User: The target is a bacterial ABM domain-containing protein: MNELAAVIPFRAKAGSGEEVARLIASALPHVEDEAGTTTWLVLRSEADPDLIFLVDLFANPESRNAHMSGQAAKLILANVPPLLAESPSIHPATIVARKPASGRGDR

The starting nanobody, numbered sequentially, is: QLQLVESGGGLVQAGGSLRLSCTASGSTFVMGWFRQGPGKEREFVAYIFLSDGSTYYADSVKGRFTISRDNAKNTLYLQMNSLKSEDTAVYYCAASIFEQPFHLVWGKGTRVTVSS

A model of the two together, with the target as the first chain:
């Protein structure tokens, strides 16, 4: 069964990229409580330090919907918008290909 | 496109109260209030989620401000009690729709001035 994704670019105000990334990342403990959010990446563009990407993978459509109403999303909505140059747009997506991380050991 | 119409701002003495209103043109995922004081960045005040009715408040306003919503009228309220000079700001209504929950649309703002 294919996982689903969402990609959300956050355009920080000039000079605020590090703080935006830190505030988004602070939601991680709440994401860890979400069994259906299988991957959650807070990425900072190397070319533009004020551009942050949130890349999420979900087990199914219900899990993506639950995440959008969860505590991680609520924390981001409370703290991040004042630091943004523009409102972000979510890009829901299907996964065409994926190489999962491998631990390469016993279990 | 979602449209927000705010009202209720004005001049009030410290210790007084005001009630702000914001009417949305359609259904929302979240509605809330942010504010921007003189020379400051816009900051979070409060929001309410349509899906479960949950509310959240900035620490600086807890116990003094109450956010509520009349779903039948698509109208958001902010009851502000025990106002302080630090509450002087332009207050902005913000909202999003379910399809783009992080894409906040902003109202034009309503000015609140708290005098001592």
């Amino acid at each position: 069964m294919n996982e689903l994704a969402a990609v959300i670019p956050f355009r920080a105000k000039a000079g605020s990229g590090e703080e935006v990334a830190r505030l988004i990342a602070s939601a991680l403990p709440h994401v860890e409580d979400e069994a259906g959010t299988t991957t959650w990446l807070v990425l900072r563009s190397e070319a533009d330090p004020d551009l942050i990407f949130l890349v999420d993978l979900f087990a199914n459509p219900e899990s993506r919907n639950a995440h959008m109403s969860g505590q991680a999303a609520k924390l981001i909505l409370a703290n991040v918008p004042p630091l943004l140059a523009e409102s972000p747009s979510i890009h829901p997506a299907t996964i065409v290909a994926r190489k999962p991380a491998s631990g390469r050991g016993d279990r | 496109q979602l449209q927000l119409v705010e009202s209720g701002g004005g001049l009030v003495q410290a210790g007084g109260s005001l009630r702000l209103s914001c009417t949305a043109s359609g259904s929302t995922f979240v509605m809330g209030w942010f504010r921007q004081g003189p020379g400051k960045e816009r900051e979070f005040v409060a929001y309410i989620f349509l899906s479960d009715g949950s509310t959240y408040y900035a620490d600086s306003v807890k116990g003094r401000f109450t956010i509520s919503r009349d779903n039948a009228k698509n109208t958001l309220y902010l009851q502000m009690n025990s106002l302080k000079s630090e509450d002087t700001a332009v207050y902005y209504c913000a909202a999003s729709i379910f399809e783009q929950p992080f894409h906040l649309v902003w109202g034009k703002g309503t000015r609140v001035t708290v005098s001592s």

All structures and binding effects here are computed, and none is measured.

The first variant is nanobody Y47R/L104D. Y47 touches target K74, L77 and A78 and hydrogen-bonds to K74's backbone. L104 touches target P81, and its backbone bonds to S87. Is this a predicted improvement or regression?

Advisor: A regression, so the starting nanobody remains the template. R47 only hydrogen-bonds to target L77's backbone, D104 finds no stable partner, and binder F34 loses target P81 and P82. Charge probably suits this nonpolar patch poorly, though either mutation could be responsible.

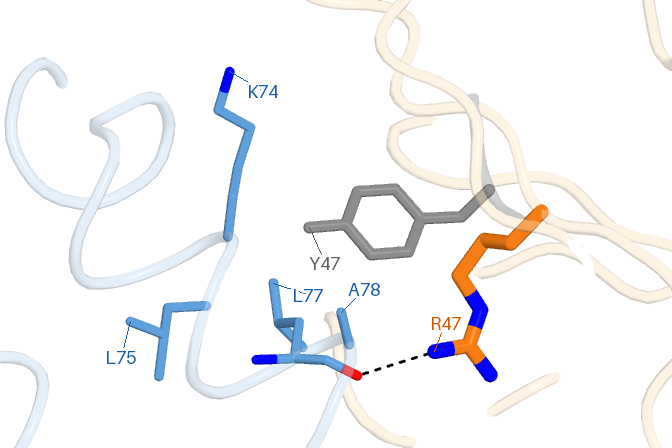
Y47R is shown with the old side chain gray, the new one orange, and target K74, L77 and A78 blue. In every panel, a dashed line is a polar contact in that particular model; a bond that most other predictions lack is treated as absent in the text.

User: Binder F49 rests against target K74 and L77, and binder F102 against target I8, A73, I76 and L77. Is modelled binding tighter, looser or the same with F49W/F102Y?

Advisor: Tighter, and this becomes the template. W49 touches target K74, while Y102 keeps the old contacts and adds target M68 and I90. Broader packing may help, but the mutations' effects aren't separated.

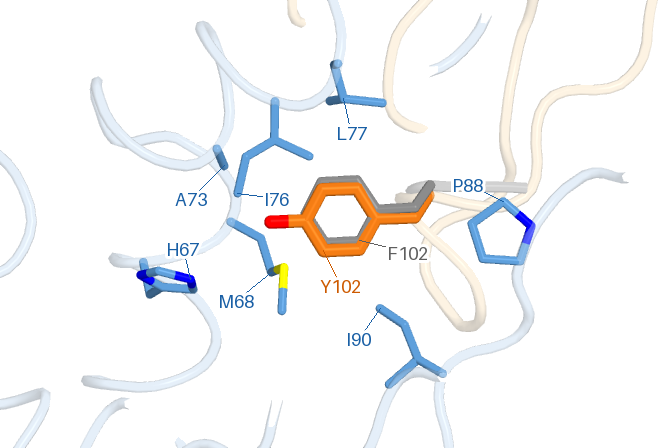
F102Y is shown among target M68, A73, I76, L77 and I90.

User: Does W49E, replacing the ring against target K74, gain or lose predicted affinity?

Advisor: It loses affinity, although E49 forms a salt bridge with target K74 and a hydrogen bond with S69. These apparently cannot replace a broad aromatic surface.

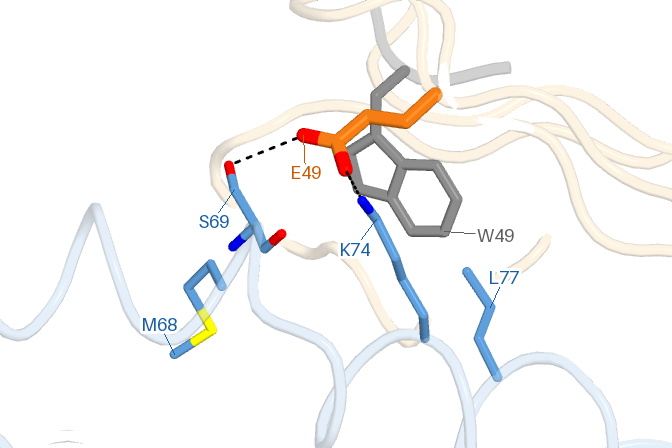
W49E is shown beside target S69, K74 and L77.

User: Binder P101 touches target M68 and I90. Does computed binding drop with P101V?

Advisor: No, it climbs, and V101 joins the template. It touches only target M68, but binder F29, W49 and Y102 gain target S69, L77 and P88, respectively. Removing proline's constraint may let the loop settle better.

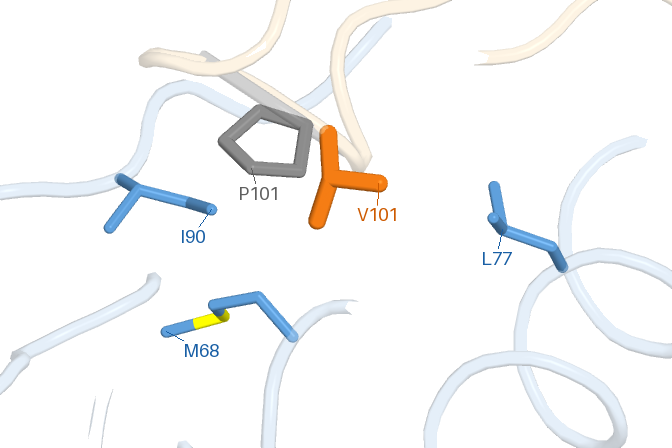
P101V is shown near target M68, L77 and I90.

User: Binder E99 grazes target I90, while binder Y102 nestles among target I8, F10, A73, I76, L77, P88 and I90. Is E99D/Y102S an expected improvement or regression?

Advisor: A large regression, with no reliable bound structure. Losing the ring from that hydrophobic pocket is the likelier cause, though E99D may contribute.

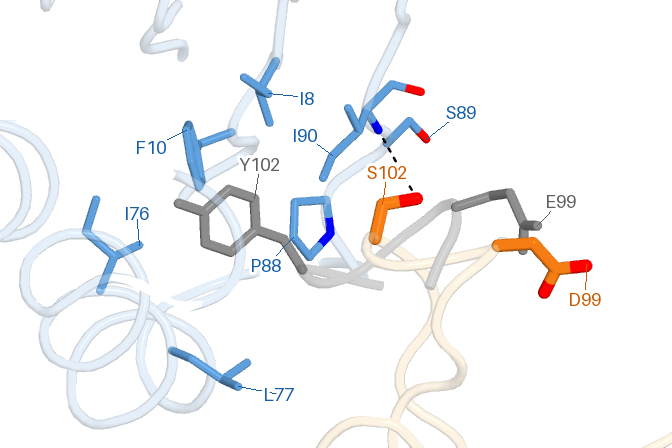
E99D/Y102S is shown with target I8, F10, I76, P88 and I90.

User: What is the verdict on Y102V alone, in that same pocket?

Advisor: Much looser predicted binding. V102 reaches only target P88 and I90, and binder Q100 loses target S89. Valine is hydrophobic but seems too short to fill the pocket.

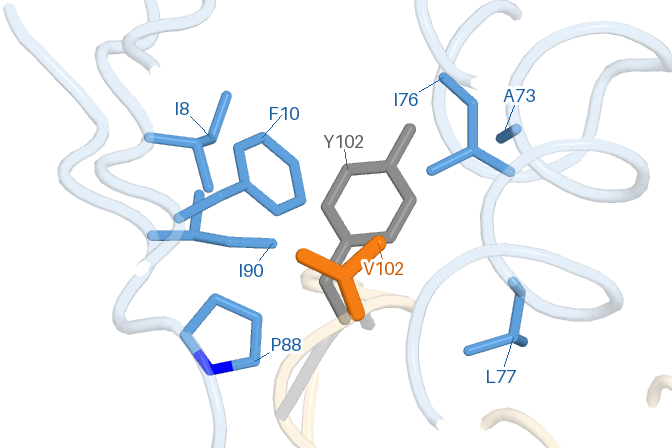
Y102V is shown among target F10, I76, P88 and I90.

User: Binder W49 now lies against target S69, K74 and L77. Does W49L gain or lose modelled affinity?

Advisor: It loses heavily, and the nanobody cannot be placed with confidence. Leucine may lack the flat face needed to lie along the target lysine's hydrocarbon stem.

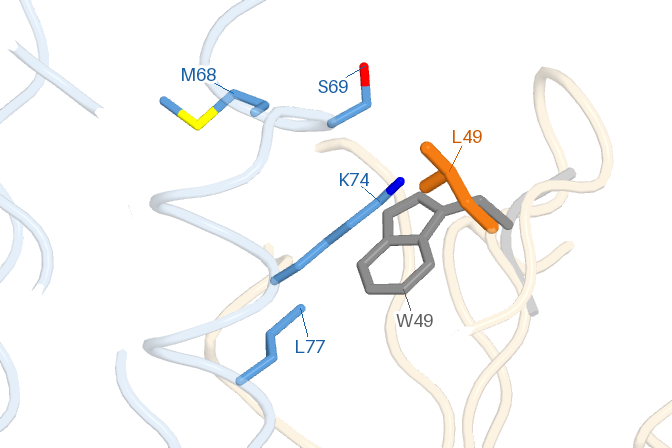
W49L is overlaid on the template's pose near target S69, K74 and L77.

User: W49F/V101I changes that tryptophan and the valine touching target M68. Does predicted binding drop?

Advisor: No, it holds about steady, and the template stays. F49 keeps target K74 and L77, and I101 keeps M68. A smaller aromatic and another branched side chain appear acceptable together.

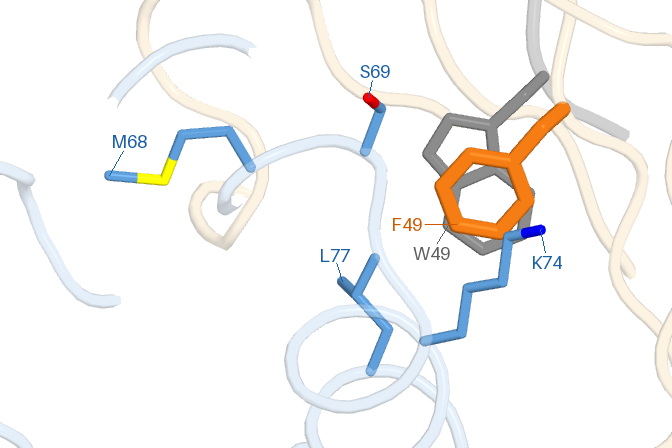
W49F is shown beside target S69, K74 and L77.

User: Binder V101 touches target M68, and binder L104 touches target L77 and P81 while bonding to S87. Is V101W/L104N a computed improvement or regression?

Advisor: A large regression. W101 adds target R64 and I90, but N104 retains only its backbone hydrogen bond, and binder F29, Q100 and Y102 lose some packing. Crowding by tryptophan, loss of leucine's nonpolar surface, or both could explain it.

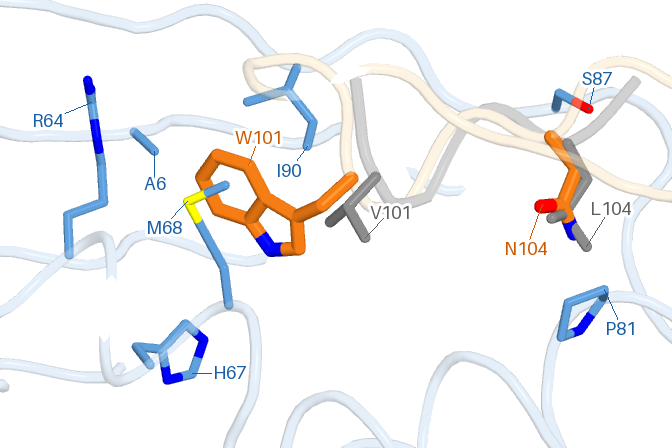
V101W/L104N is shown with target R64, M68, P81, S87 and I90.

User: Binder F98 rests on target N65, and binder E99 just brushes target I90. Is F98Y/E99G tighter, looser or the same?

Advisor: Tighter in the prediction, and both mutations enter the template. Y98 hydrogen-bonds to target N65, while G99 still hardly meets I90. The hydroxyl plausibly suits asparagine's amide, though glycine's flexibility or the removed charge could also matter.

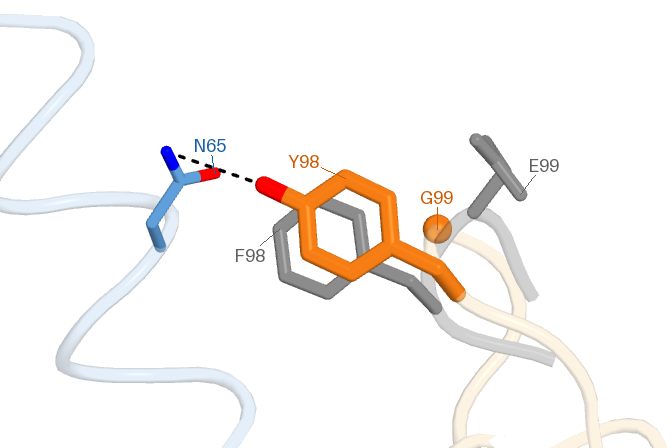
F98Y/E99G is shown with target N65.

User: On this template, W49 still contacts target S69, K74 and L77. Does W49L gain or lose affinity here?

Advisor: It loses much predicted affinity, again without a dependable pose. The changes at binder positions 98 and 99 apparently don't relieve the need for a ring.

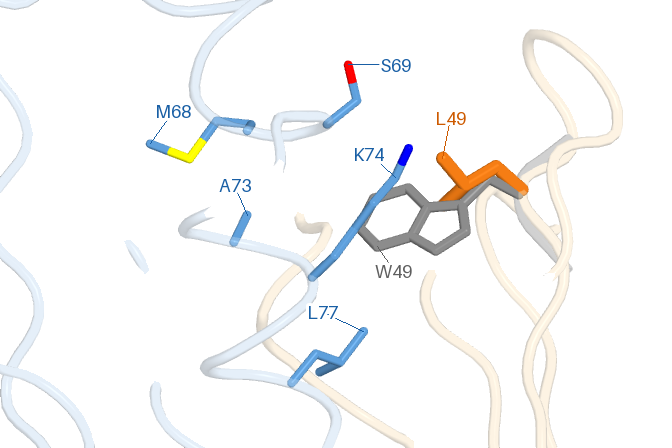
W49L is overlaid on the template's pose beside target S69, A73, K74 and L77.

User: Binder Y102 now contacts target F10, A73, I76, P88 and I90, and binder L104 spans target L77 and P81. Does expected binding drop with Y102F/L104V?

Advisor: Yes, sharply. F102 stays in the pocket, trading target P88 for L77. V104 loses target L77, and binder H103 loses its hydrogen bond to target S89. The shorter side chain and missing hydroxyl may each unsettle this stretch.

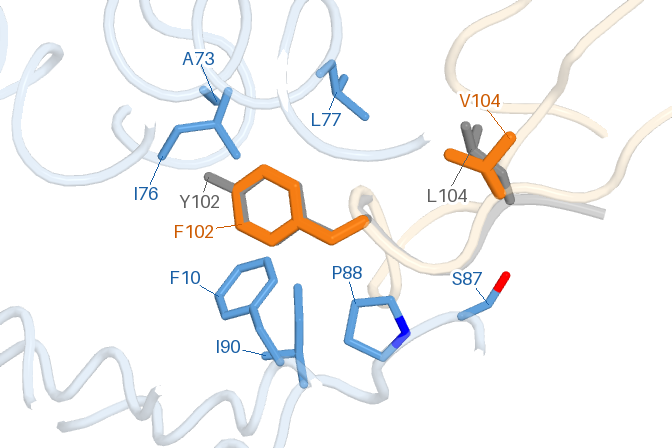
Y102F/L104V is shown with target F10, L77, S87 and P88.

User: V101Q/L104G replaces the valine on target M68 and the leucine on target L77 and P81. Improvement or regression?

Advisor: A large predicted regression, leaving no trustworthy structure to inspect. Removing both hydrophobic side chains probably deprives the loop of support on either side of binder Y102.

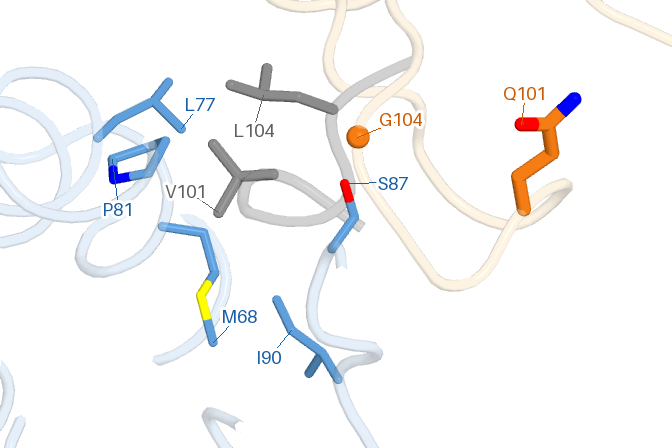
V101Q/L104G is overlaid on the template's pose near target M68, L77 and P81.

User: W49F/Y102F restores the original rings, beside target S69, K74 and L77 and in the pocket at target F10. What is the verdict?

Advisor: Looser modelled binding. F49 loses target L77, while F102 keeps tyrosine's contacts. Since W49F is tolerated alongside V101I, the tyrosine hydroxyl may matter, though no hydrogen bond appears to explain why.

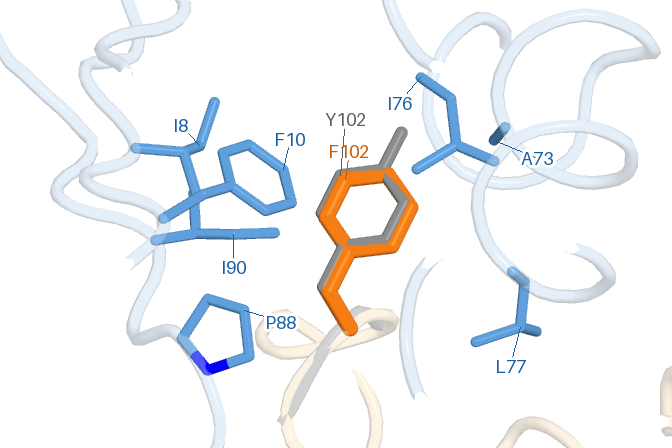
Y102F is shown among target F10, A73, I76, P88 and I90.

User: Does W49I, replacing the ring on target S69, K74 and L77, gain or lose computed affinity?

Advisor: It loses a great deal, and no convincing pose emerges. As with leucine, hydrophobicity without an aromatic face seems insufficient.

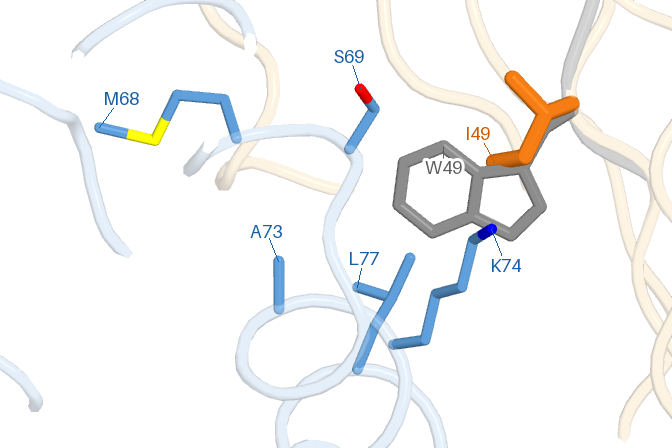
W49I is overlaid on the template's pose near target S69, K74 and L77.

User: Binder Y98 hydrogen-bonds to target N65, and binder V101 touches target M68. Does predicted binding drop with Y98F/V101P?

Advisor: Yes, steeply. F98 only skims target N65, although P101 touches both M68 and I90. The lost hydrogen bond and stiffer backbone are plausible causes, and keeping binder G99 does not compensate.

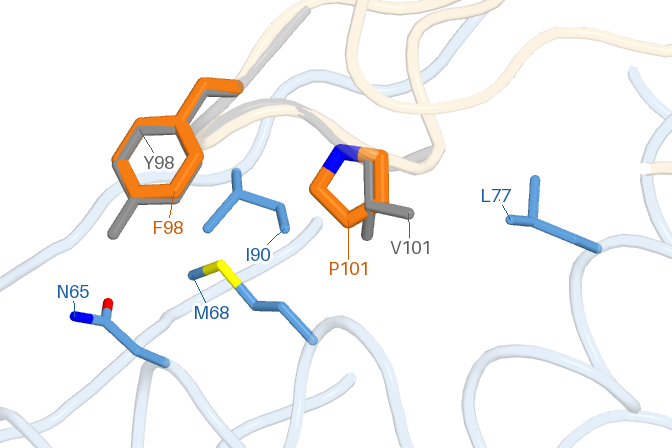
Y98F/V101P is shown with target N65, M68 and I90.

User: Binder T55 has no lasting target contact. Is T55I an expected improvement or regression?

Advisor: An improvement, and it is carried forward. I55 has no stable contact either, but binder D52 gains a salt bridge with target K74. The effect may be indirect, through loop positioning, since I55's contacts don't explain it.

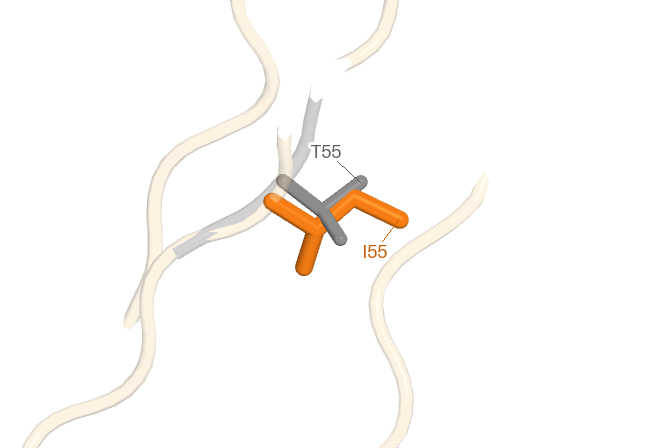
T55I is shown with no target residue close enough to draw.

User: Which design is best overall, and what does this target want?

Advisor: The best carries F49W/T55I/F98Y/E99G/P101V/F102Y, has a confidently modelled interface, and is predicted to bind far better than the start: QLQLVESGGGLVQAGGSLRLSCTASGSTFVMGWFRQGPGKEREFVAYIWLSDGSIYYADSVKGRFTISRDNAKNTLYLQMNSLKSEDTAVYYCAASIYGQVYHLVWGKGTRVTVSS

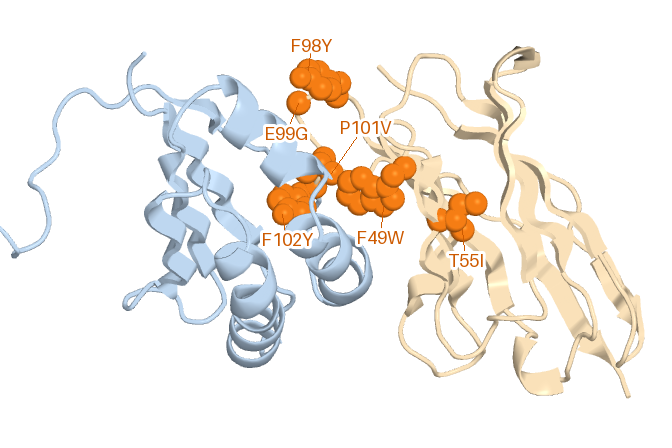
The final complex is shown with the target pale blue, the binder pale orange and the mutated side chains as orange spheres.

The predictions favor aromatic anchors at binder positions 102 and 49. Tyrosine does best at 102, in the pocket formed by target F10, A73, I76, P88 and I90. Position 49 suits tryptophan, or possibly phenylalanine, against target K74 and L77.

Around them, they favor valine or perhaps isoleucine at binder 101 on target M68, and leucine at binder 104 across target L77 and P81. Binder Y98, bonding to target N65, is favored together with binder G99, as is binder I55 outside the contact surface. Polar support comes from binder D52 and S54 to target K74, binder E41 to target K13, and binder Q100, H103 and L104 to the target's S87–I90 loop.

The predictions argue against nonaromatic residues at binder 49 and 102, even for a new salt bridge. They also disfavor smaller or polar replacements for binder L104, although that evidence comes entirely from paired mutations.